User: What chemical problem does a binder face on this VapC family toxin, from a type II toxin-antitoxin system of the Terrabacteria group?

Target sequence: MRFWDSSAIVPLLARQSSTSAVEALLGDDPQVVVWWATSVECVSALARLEREGTATTQATSRAAERLRRLVRTFDEVQPTERVRTTAERLLRTHPLRAADSLQLAAAIEAASGRPSELPLVCLDTRLADAARREGFDVVAPTPS

Starting minibinder: SEELRRLYEELREILREIHEGRGEVSPELAERFGRVMARFAEVDPESFEKNLRIAIVYLALIRERREE

Co-folded model of the target and the binder:
């Protein structure tokens, strides 16, 4: 089981240089834990690609369908007061955006006090650095 | 349980082989998958349903990627 940040889910939905490495990680351990808002973050990323002209409406529609199928296979961390309080604490000690603090707080909740036993899959360097400082084994697939 | 963990490890190996074969499923691989899933159904029906869904979605993802 691994915790996946939205930055690692997007390459499964839309072709990127990291897609092959991320697909290999999924095949290696397909038990995925995500934050409750991860699907919203993924839709936001797809919508941006479409607005920028990087992806067609057809491509983003296919990607959204993939997301719907994938989400049915995930375990999901719920948006509790505990997760909120943890995210607020993380913002005081790490240079994170609010969304990234919630991702890391969700990962901490999923780890149940043993972050070294729950690998965290992430492509965002700020979130990765903060996760390492919180004791996570960060898996950062490199583009080829 | 220990049996569920072993069944999950065998499923991971099957999914890895599917990825390396770019979605190709040999008769041997299909037979191995069927045995693993039958054993999941006997040991824990909830684990059977979840792992079947994972396998189906993963195979579809790999095959769709190949067609791109």
């Amino acid at each position: 089981m691994r915790f996946w940040d939205s930055s690692a889910i997007v390459p499964l939905l839309a072709r990127q240089s990291s897609t092959s490495a991320v697909e290999a990680l999924l095949g290696d351990d397909p038990q995925v834990v995500v934050w409750w808002a991860t699907s919203v973050e993924c839709v936001s990323a797809l919508a941006r690609l479409e607005r920028e002209g990087t992806a067609t409406t057809q491509a983003t529609s296919r990607a959204a369908e993939r997301l719907r199928r994938l989400v049915r296979t995930f375990d999901e961390v719920q948006p509790t007061e505990r997760v909120r309080t943890t995210a607020e604490r993380l913002l005081r000690t790490h240079p994170l955006r609010a969304a990234d603090s919630l991702q890391l707080a969700a990962a901490i909740e999923a780890a149940s006090g043993r972050p070294s036993e729950l690998p965290l899959v992430c492509l965002d360097t700020r979130l990765a650095d903060a996760a390492r400082r919180e004791g996570f084994d960060v898996v950062a697939p490199t583009p080829s | 349980s220990e049996e569920l963990r072993r069944l999950y490890e065998e499923l991971r190996e099957i999914l890895r082989e599917i990825h390396e074969g770019r979605g190709e499923v040999s008769p041997e691989l299909a037979e191995r998958f069927g045995r693993v899933m039958a054993r999941f159904a006997e040991v824990d029906p909830e684990s059977f349903e979840k792992n079947l869904r994972i396998a189906i979605v993963y195979l579809a993802l790999i095959r769709e990627r190949r067609e791109e």

Model: The largely helical site mixes acidic side chains and clustered arginines with nonpolar patches, so a binder must cover greasy surface while accommodating both kinds of charge. All structures and outcomes here are computed predictions of the interface, not measurements.

User: What does arginine in place of the binder's Glu68 do?

Model: It is predicted to weaken binding greatly. Glu68, at the binder's tip, forms a salt bridge with target Arg66. The variant has no reliable pose, plausibly because attraction becomes repulsion.

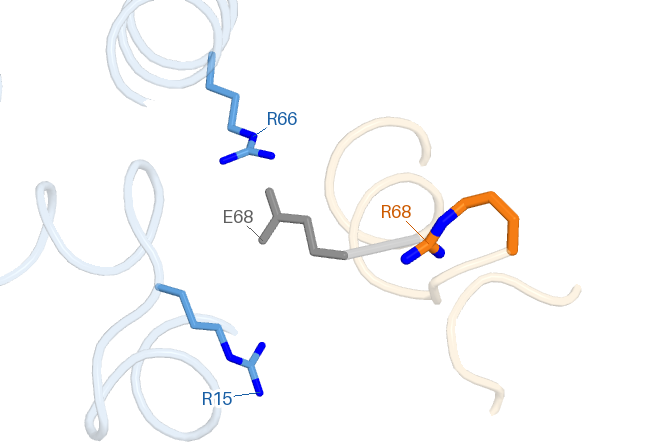
Arginine replacing Glu68, overlaid on the earlier pose near target Arg15 and Arg66, with the old side chain gray, the new orange and target residues blue. Throughout, dashed lines are the polar contacts of just the one model drawn; the text goes by what most predictions agree on, which may be fewer bonds.

User: And tyrosine in place of Val57?

Model: A large predicted loss. Val57, in the binder's third helix, nestles against target Arg69, Leu70 and Thr73. With tyrosine the docking becomes uncertain, suggesting too little room for a ring.

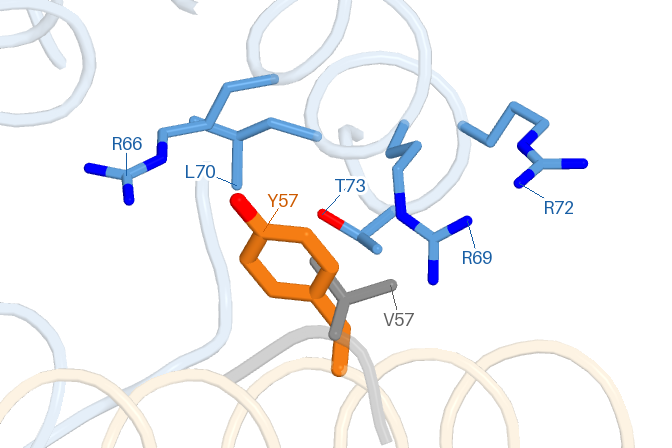
Tyrosine replacing Val57, with target Arg69, Leu70 and Thr73.

User: Isoleucine in place of His19?

Model: It is predicted to be tolerated, with no real gain. In the first helix, His19 touches target Glu23 and Ala24; isoleucine keeps only Glu23. Binder Tyr58 gains contacts with target Pro30 and Leu70, while binder Tyr8 and Arg12 lose hydrogen bonds, perhaps an even trade. The starting design stays.

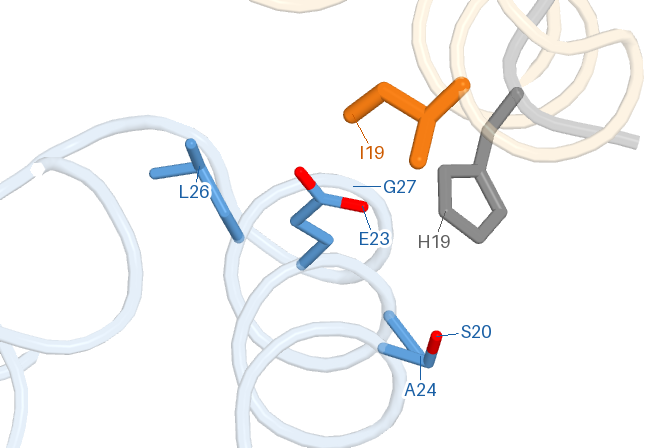
Isoleucine replacing His19, with target Glu23 and Ala24.

User: What about alanine in place of Ile62?

Model: This is predicted to impair binding. Ile62 rests against target Glu23 from the third helix. A methyl group probably cannot reach as far, and no dependable pose emerges.

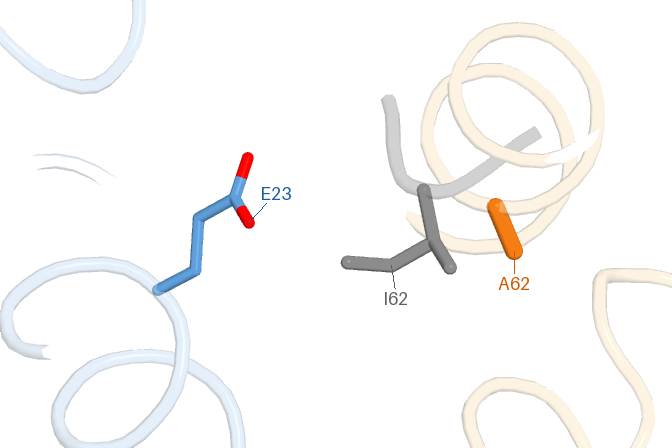
Alanine replacing Ile62, with target Glu23.

User: Alanine in place of Tyr58?

Model: Binding is predicted to diminish sharply. Tyr58 hydrogen-bonds to the backbone of target Glu23 and lies against Leu26 and Gly27. Alanine has neither ring nor hydroxyl, which may explain why the binder's placement is unresolved.

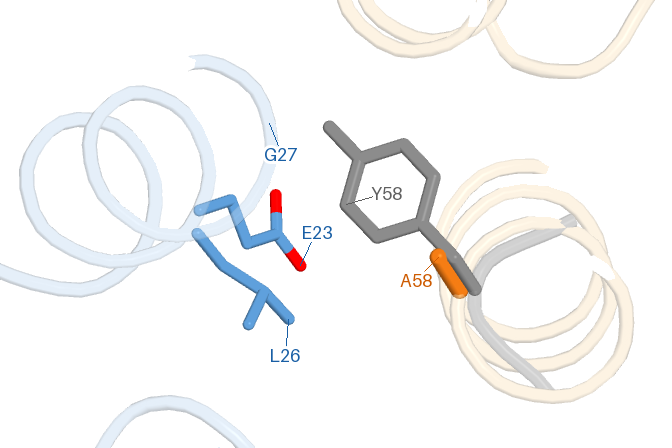
Alanine replacing Tyr58, with target Glu23, Leu26 and Gly27.

User: How does isoleucine in place of Arg16 fare?

Model: It is predicted to be very damaging. Arg16, on the first helix, pairs with target Asp28. Isoleucine cannot form that salt bridge, a possible reason the complex is no longer modelled with confidence.

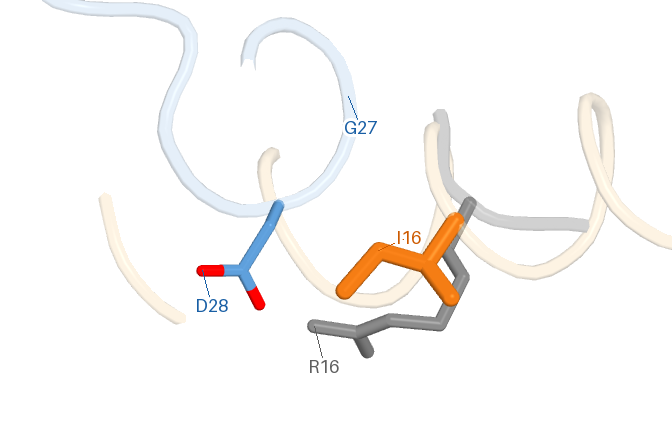
Isoleucine replacing Arg16, with target Gly27 and Asp28.

User: Tyrosine in place of Phe48?

Model: Predicted binding is essentially unchanged. Neither ring makes a lasting target contact from this third-helix position, so the added hydroxyl seems to offer nothing. The edit is not kept.

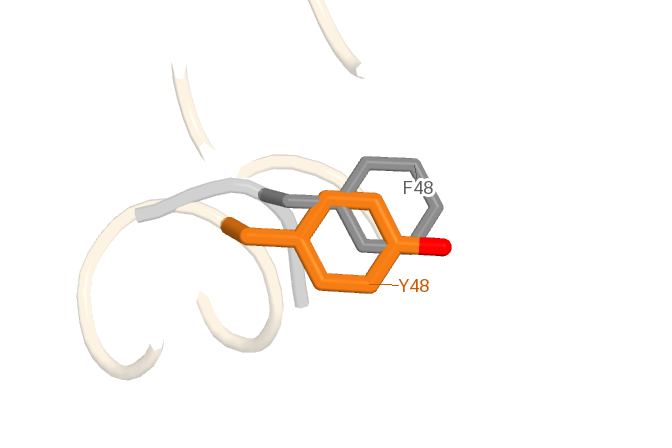
Tyrosine replacing Phe48, with no target residue close enough to draw.

User: And glutamine in place of Glu68?

Model: A predicted loss. Glutamine has nearly glutamate's shape but no charge to pair with target Arg66. The pose is uncertain, suggesting that shape alone is insufficient.

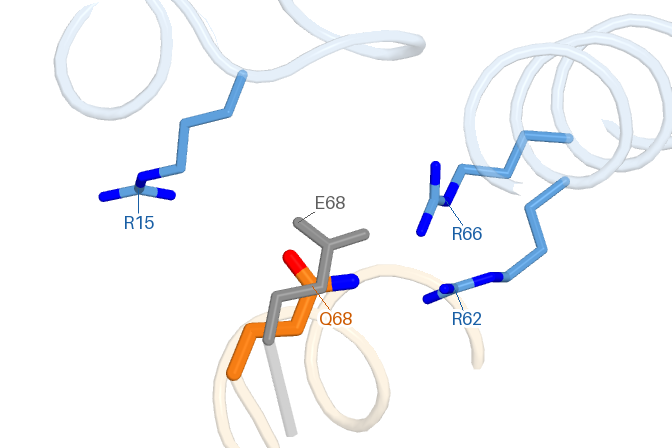
Glutamine replacing Glu68, with target Arg15, Arg62 and Arg66.

User: Lysine in place of Tyr58?

Model: That is predicted to impair binding severely, and no clear pose remains. Lysine is long and can donate hydrogen bonds, but its flexible, charged chain is probably a poor substitute for a flat ring over target Leu26 and Gly27.

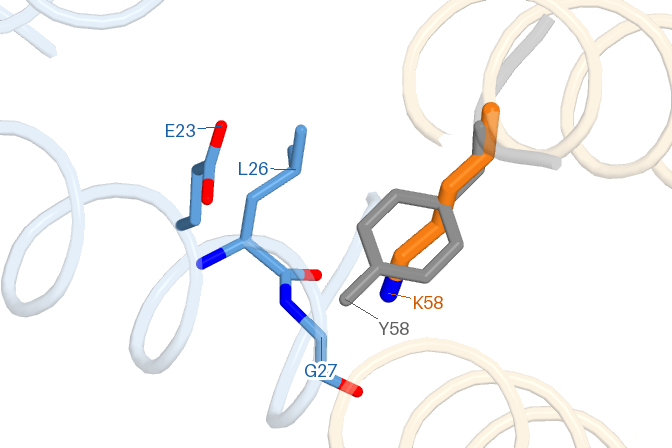
Lysine replacing Tyr58, with target Glu23, Leu26 and Gly27.

User: What happens with arginine in place of Lys50?

Model: Binding is predicted to weaken greatly. Lys50, early in the third helix, forms a salt bridge with Asp75 on a target strand. Arginine keeps the charge yet gives no settled pose. The contacts don't explain this, though its broader tip may fit poorly.

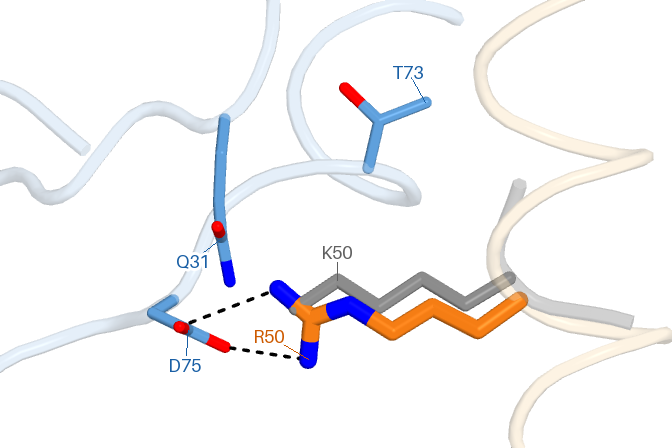
Arginine replacing Lys50, with target Gln31, Thr73 and Asp75.

User: Lysine in place of Arg65?

Model: A large predicted loss, with the docking in doubt. Late in the third helix, Arg65 pairs with target Glu23 and touches Arg15 and Thr19, but sits near the positive charges of Arg15 and Arg66. Lysine may keep that repulsion while packing less well.

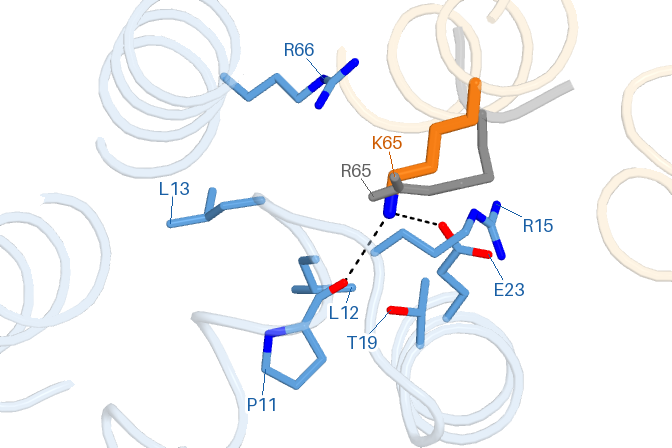
Lysine replacing Arg65, with target Arg15, Thr19, Glu23 and Arg66.

User: Alanine in place of Glu68?

Model: It is predicted to be highly damaging, leaving no trustworthy pose. Like arginine and glutamine, alanine cannot form the salt bridge to target Arg66, so the negative charge appears to matter.

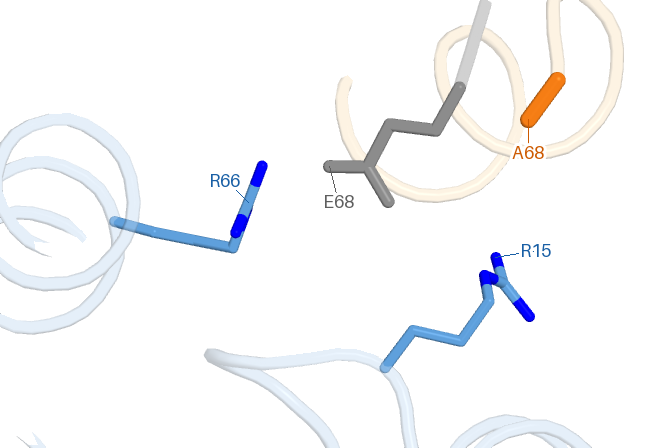
Alanine replacing Glu68, with target Arg15 and Arg66.

User: Glycine in place of Ala55?

Model: This is predicted to boost binding greatly, and the variant becomes the best design so far. Neither residue has a steady target contact. Elsewhere, binder Leu15 now touches target Gly27, binder His19 hydrogen-bonds to the backbone of target Ser20, and binder Asn51 to target Gln31. Binder Tyr8 and Arg12 lose hydrogen bonds. Removing a methyl group from the third helix may let the binder settle differently, though that is only an inference.

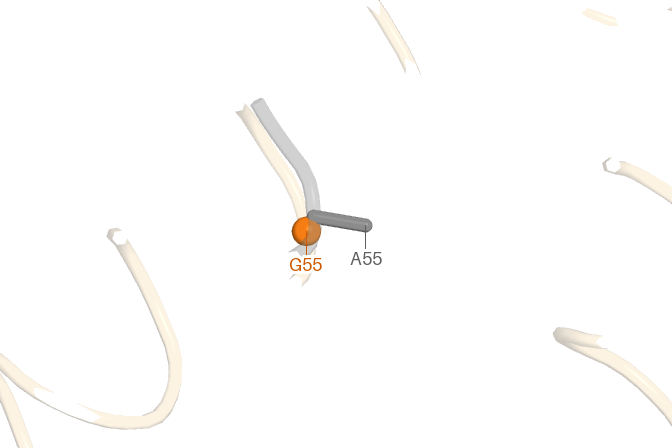
Glycine replacing Ala55, with no target residue close enough to draw.

User: With Gly55 carried forward, what about arginine in place of Ile62?

Model: Binding is predicted to diminish steeply. Arginine could in principle pair with target Glu23, but no convincing pose appears. Together with the alanine result, this suggests that isoleucine's nonpolar bulk suits the spot.

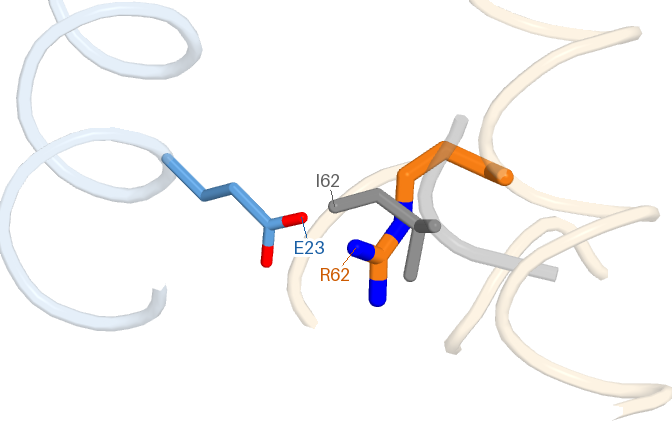
Arginine replacing Ile62, with target Glu23.

User: Valine in place of Leu15?

Model: A large predicted loss. Valine still touches target Gly27 and Pro30 from the first helix, and binder Arg12 and Arg16 gain hydrogen bonds to the target backbone. However, binder His19, Asn51 and Tyr58 lose their bonds to target Ser20, Gln31 and Glu23. The shorter side chain may pull the binder into a poorer position.

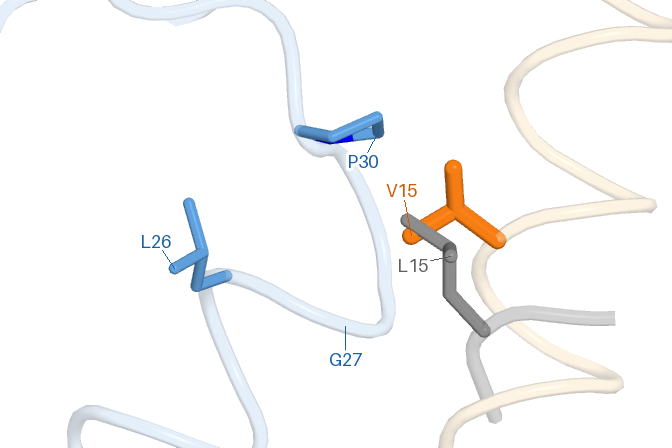
Valine replacing Leu15, with target Leu26, Gly27 and Pro30.

User: Methionine in place of Arg65?

Model: It is predicted to improve binding, making this the best design so far. Methionine gives up the salt bridge to target Glu23 and a hydrogen bond to the backbone of target Leu12, but keeps its own backbone bond to Arg15. It packs against target Leu12, Leu13, Ala14, Arg15 and Arg66, while binder Glu64 and Glu68 also come to rest against Arg66. Unlike lysine, it brings no positive charge, so better packing and less repulsion probably outweigh the lost bonds.

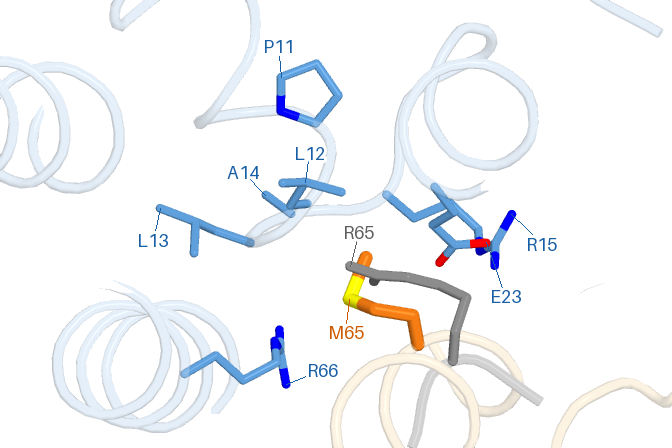
Methionine replacing Arg65, with target Leu12, Leu13, Ala14, Arg15 and Arg66.

User: Keeping Gly55 and Met65, what does phenylalanine in place of Leu15 do?

Model: It is predicted to weaken binding. The ring meets the same target Gly27 and Pro30, and binder Arg12 gains a salt bridge to target Asp28, but binder Val57 loses touch with target Arg69. Since smaller valine also fares worse, leucine's size and shape seem to fit best.

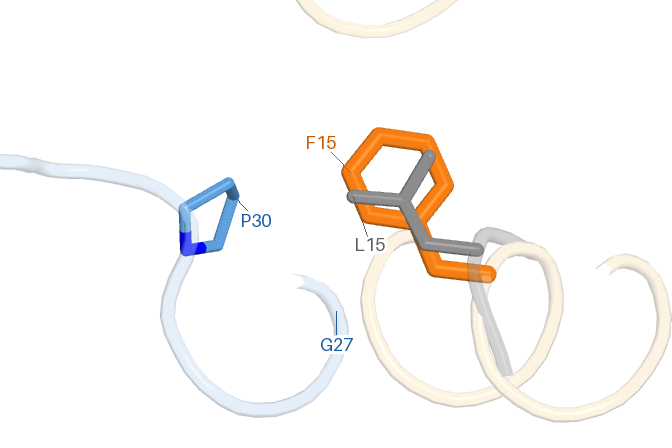
Phenylalanine replacing Leu15, with target Gly27 and Pro30.

User: Arginine in place of Glu64?

Model: This is predicted to be severely damaging. From the third helix, Glu64 forms salt bridges with target Arg66 and Arg69. Arginine loses both and puts a like charge beside Arg69. Binder Met65 also stops packing against target Leu12, and binder Glu68 against Arg66, as though repulsion loosens this end.

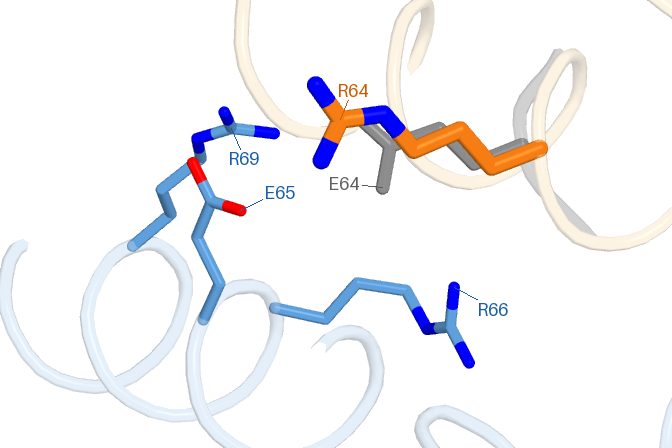
Arginine replacing Glu64, with target Glu65, Arg66 and Arg69.

User: Which design is best overall, and what does this target want?

Model: The best has glycine in place of Ala55 and methionine in place of Arg65, a large predicted gain over the start, with a confidently modelled interface.

Final sequence: SEELRRLYEELREILREIHEGRGEVSPELAERFGRVMARFAEVDPESFEKNLRIGIVYLALIREMREE

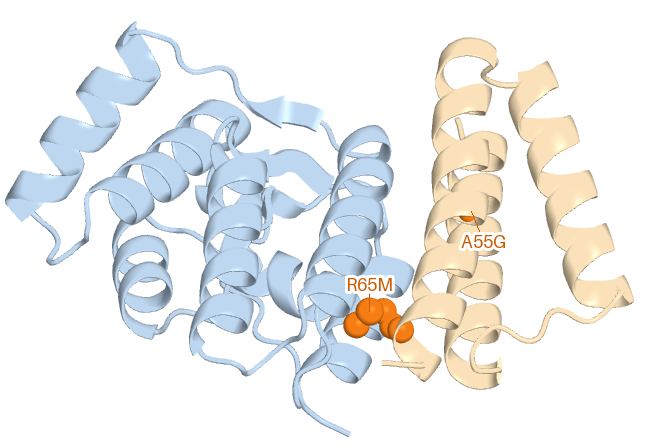
The final complex, with the target pale blue, the binder pale orange and the changed side chains as orange spheres.

The predictions favor an interface carried mainly by the binder's third helix, supported by the first. Its nonpolar contacts need closely matched shapes: Leu15 at target Gly27 and Pro30, Val57 at Leu70 and Thr73, Tyr58 over Leu26 and Gly27, and Ile62 against Glu23. Glycine is favored at binder position 55, apparently indirectly, and uncharged methionine at 65, beside target Leu12 and Arg15.

They also favor complementary charges: binder Glu64 and Glu68 facing the target's arginines, and Lys50 facing Asp75. Binder Arg16 is worth keeping, although its salt bridge is absent from the final model. The edits to avoid are those that put positive charge near target Arg66 and Arg69, resize the fitted nonpolar side chains, or exchange lysine and arginine at binder positions 50 and 65.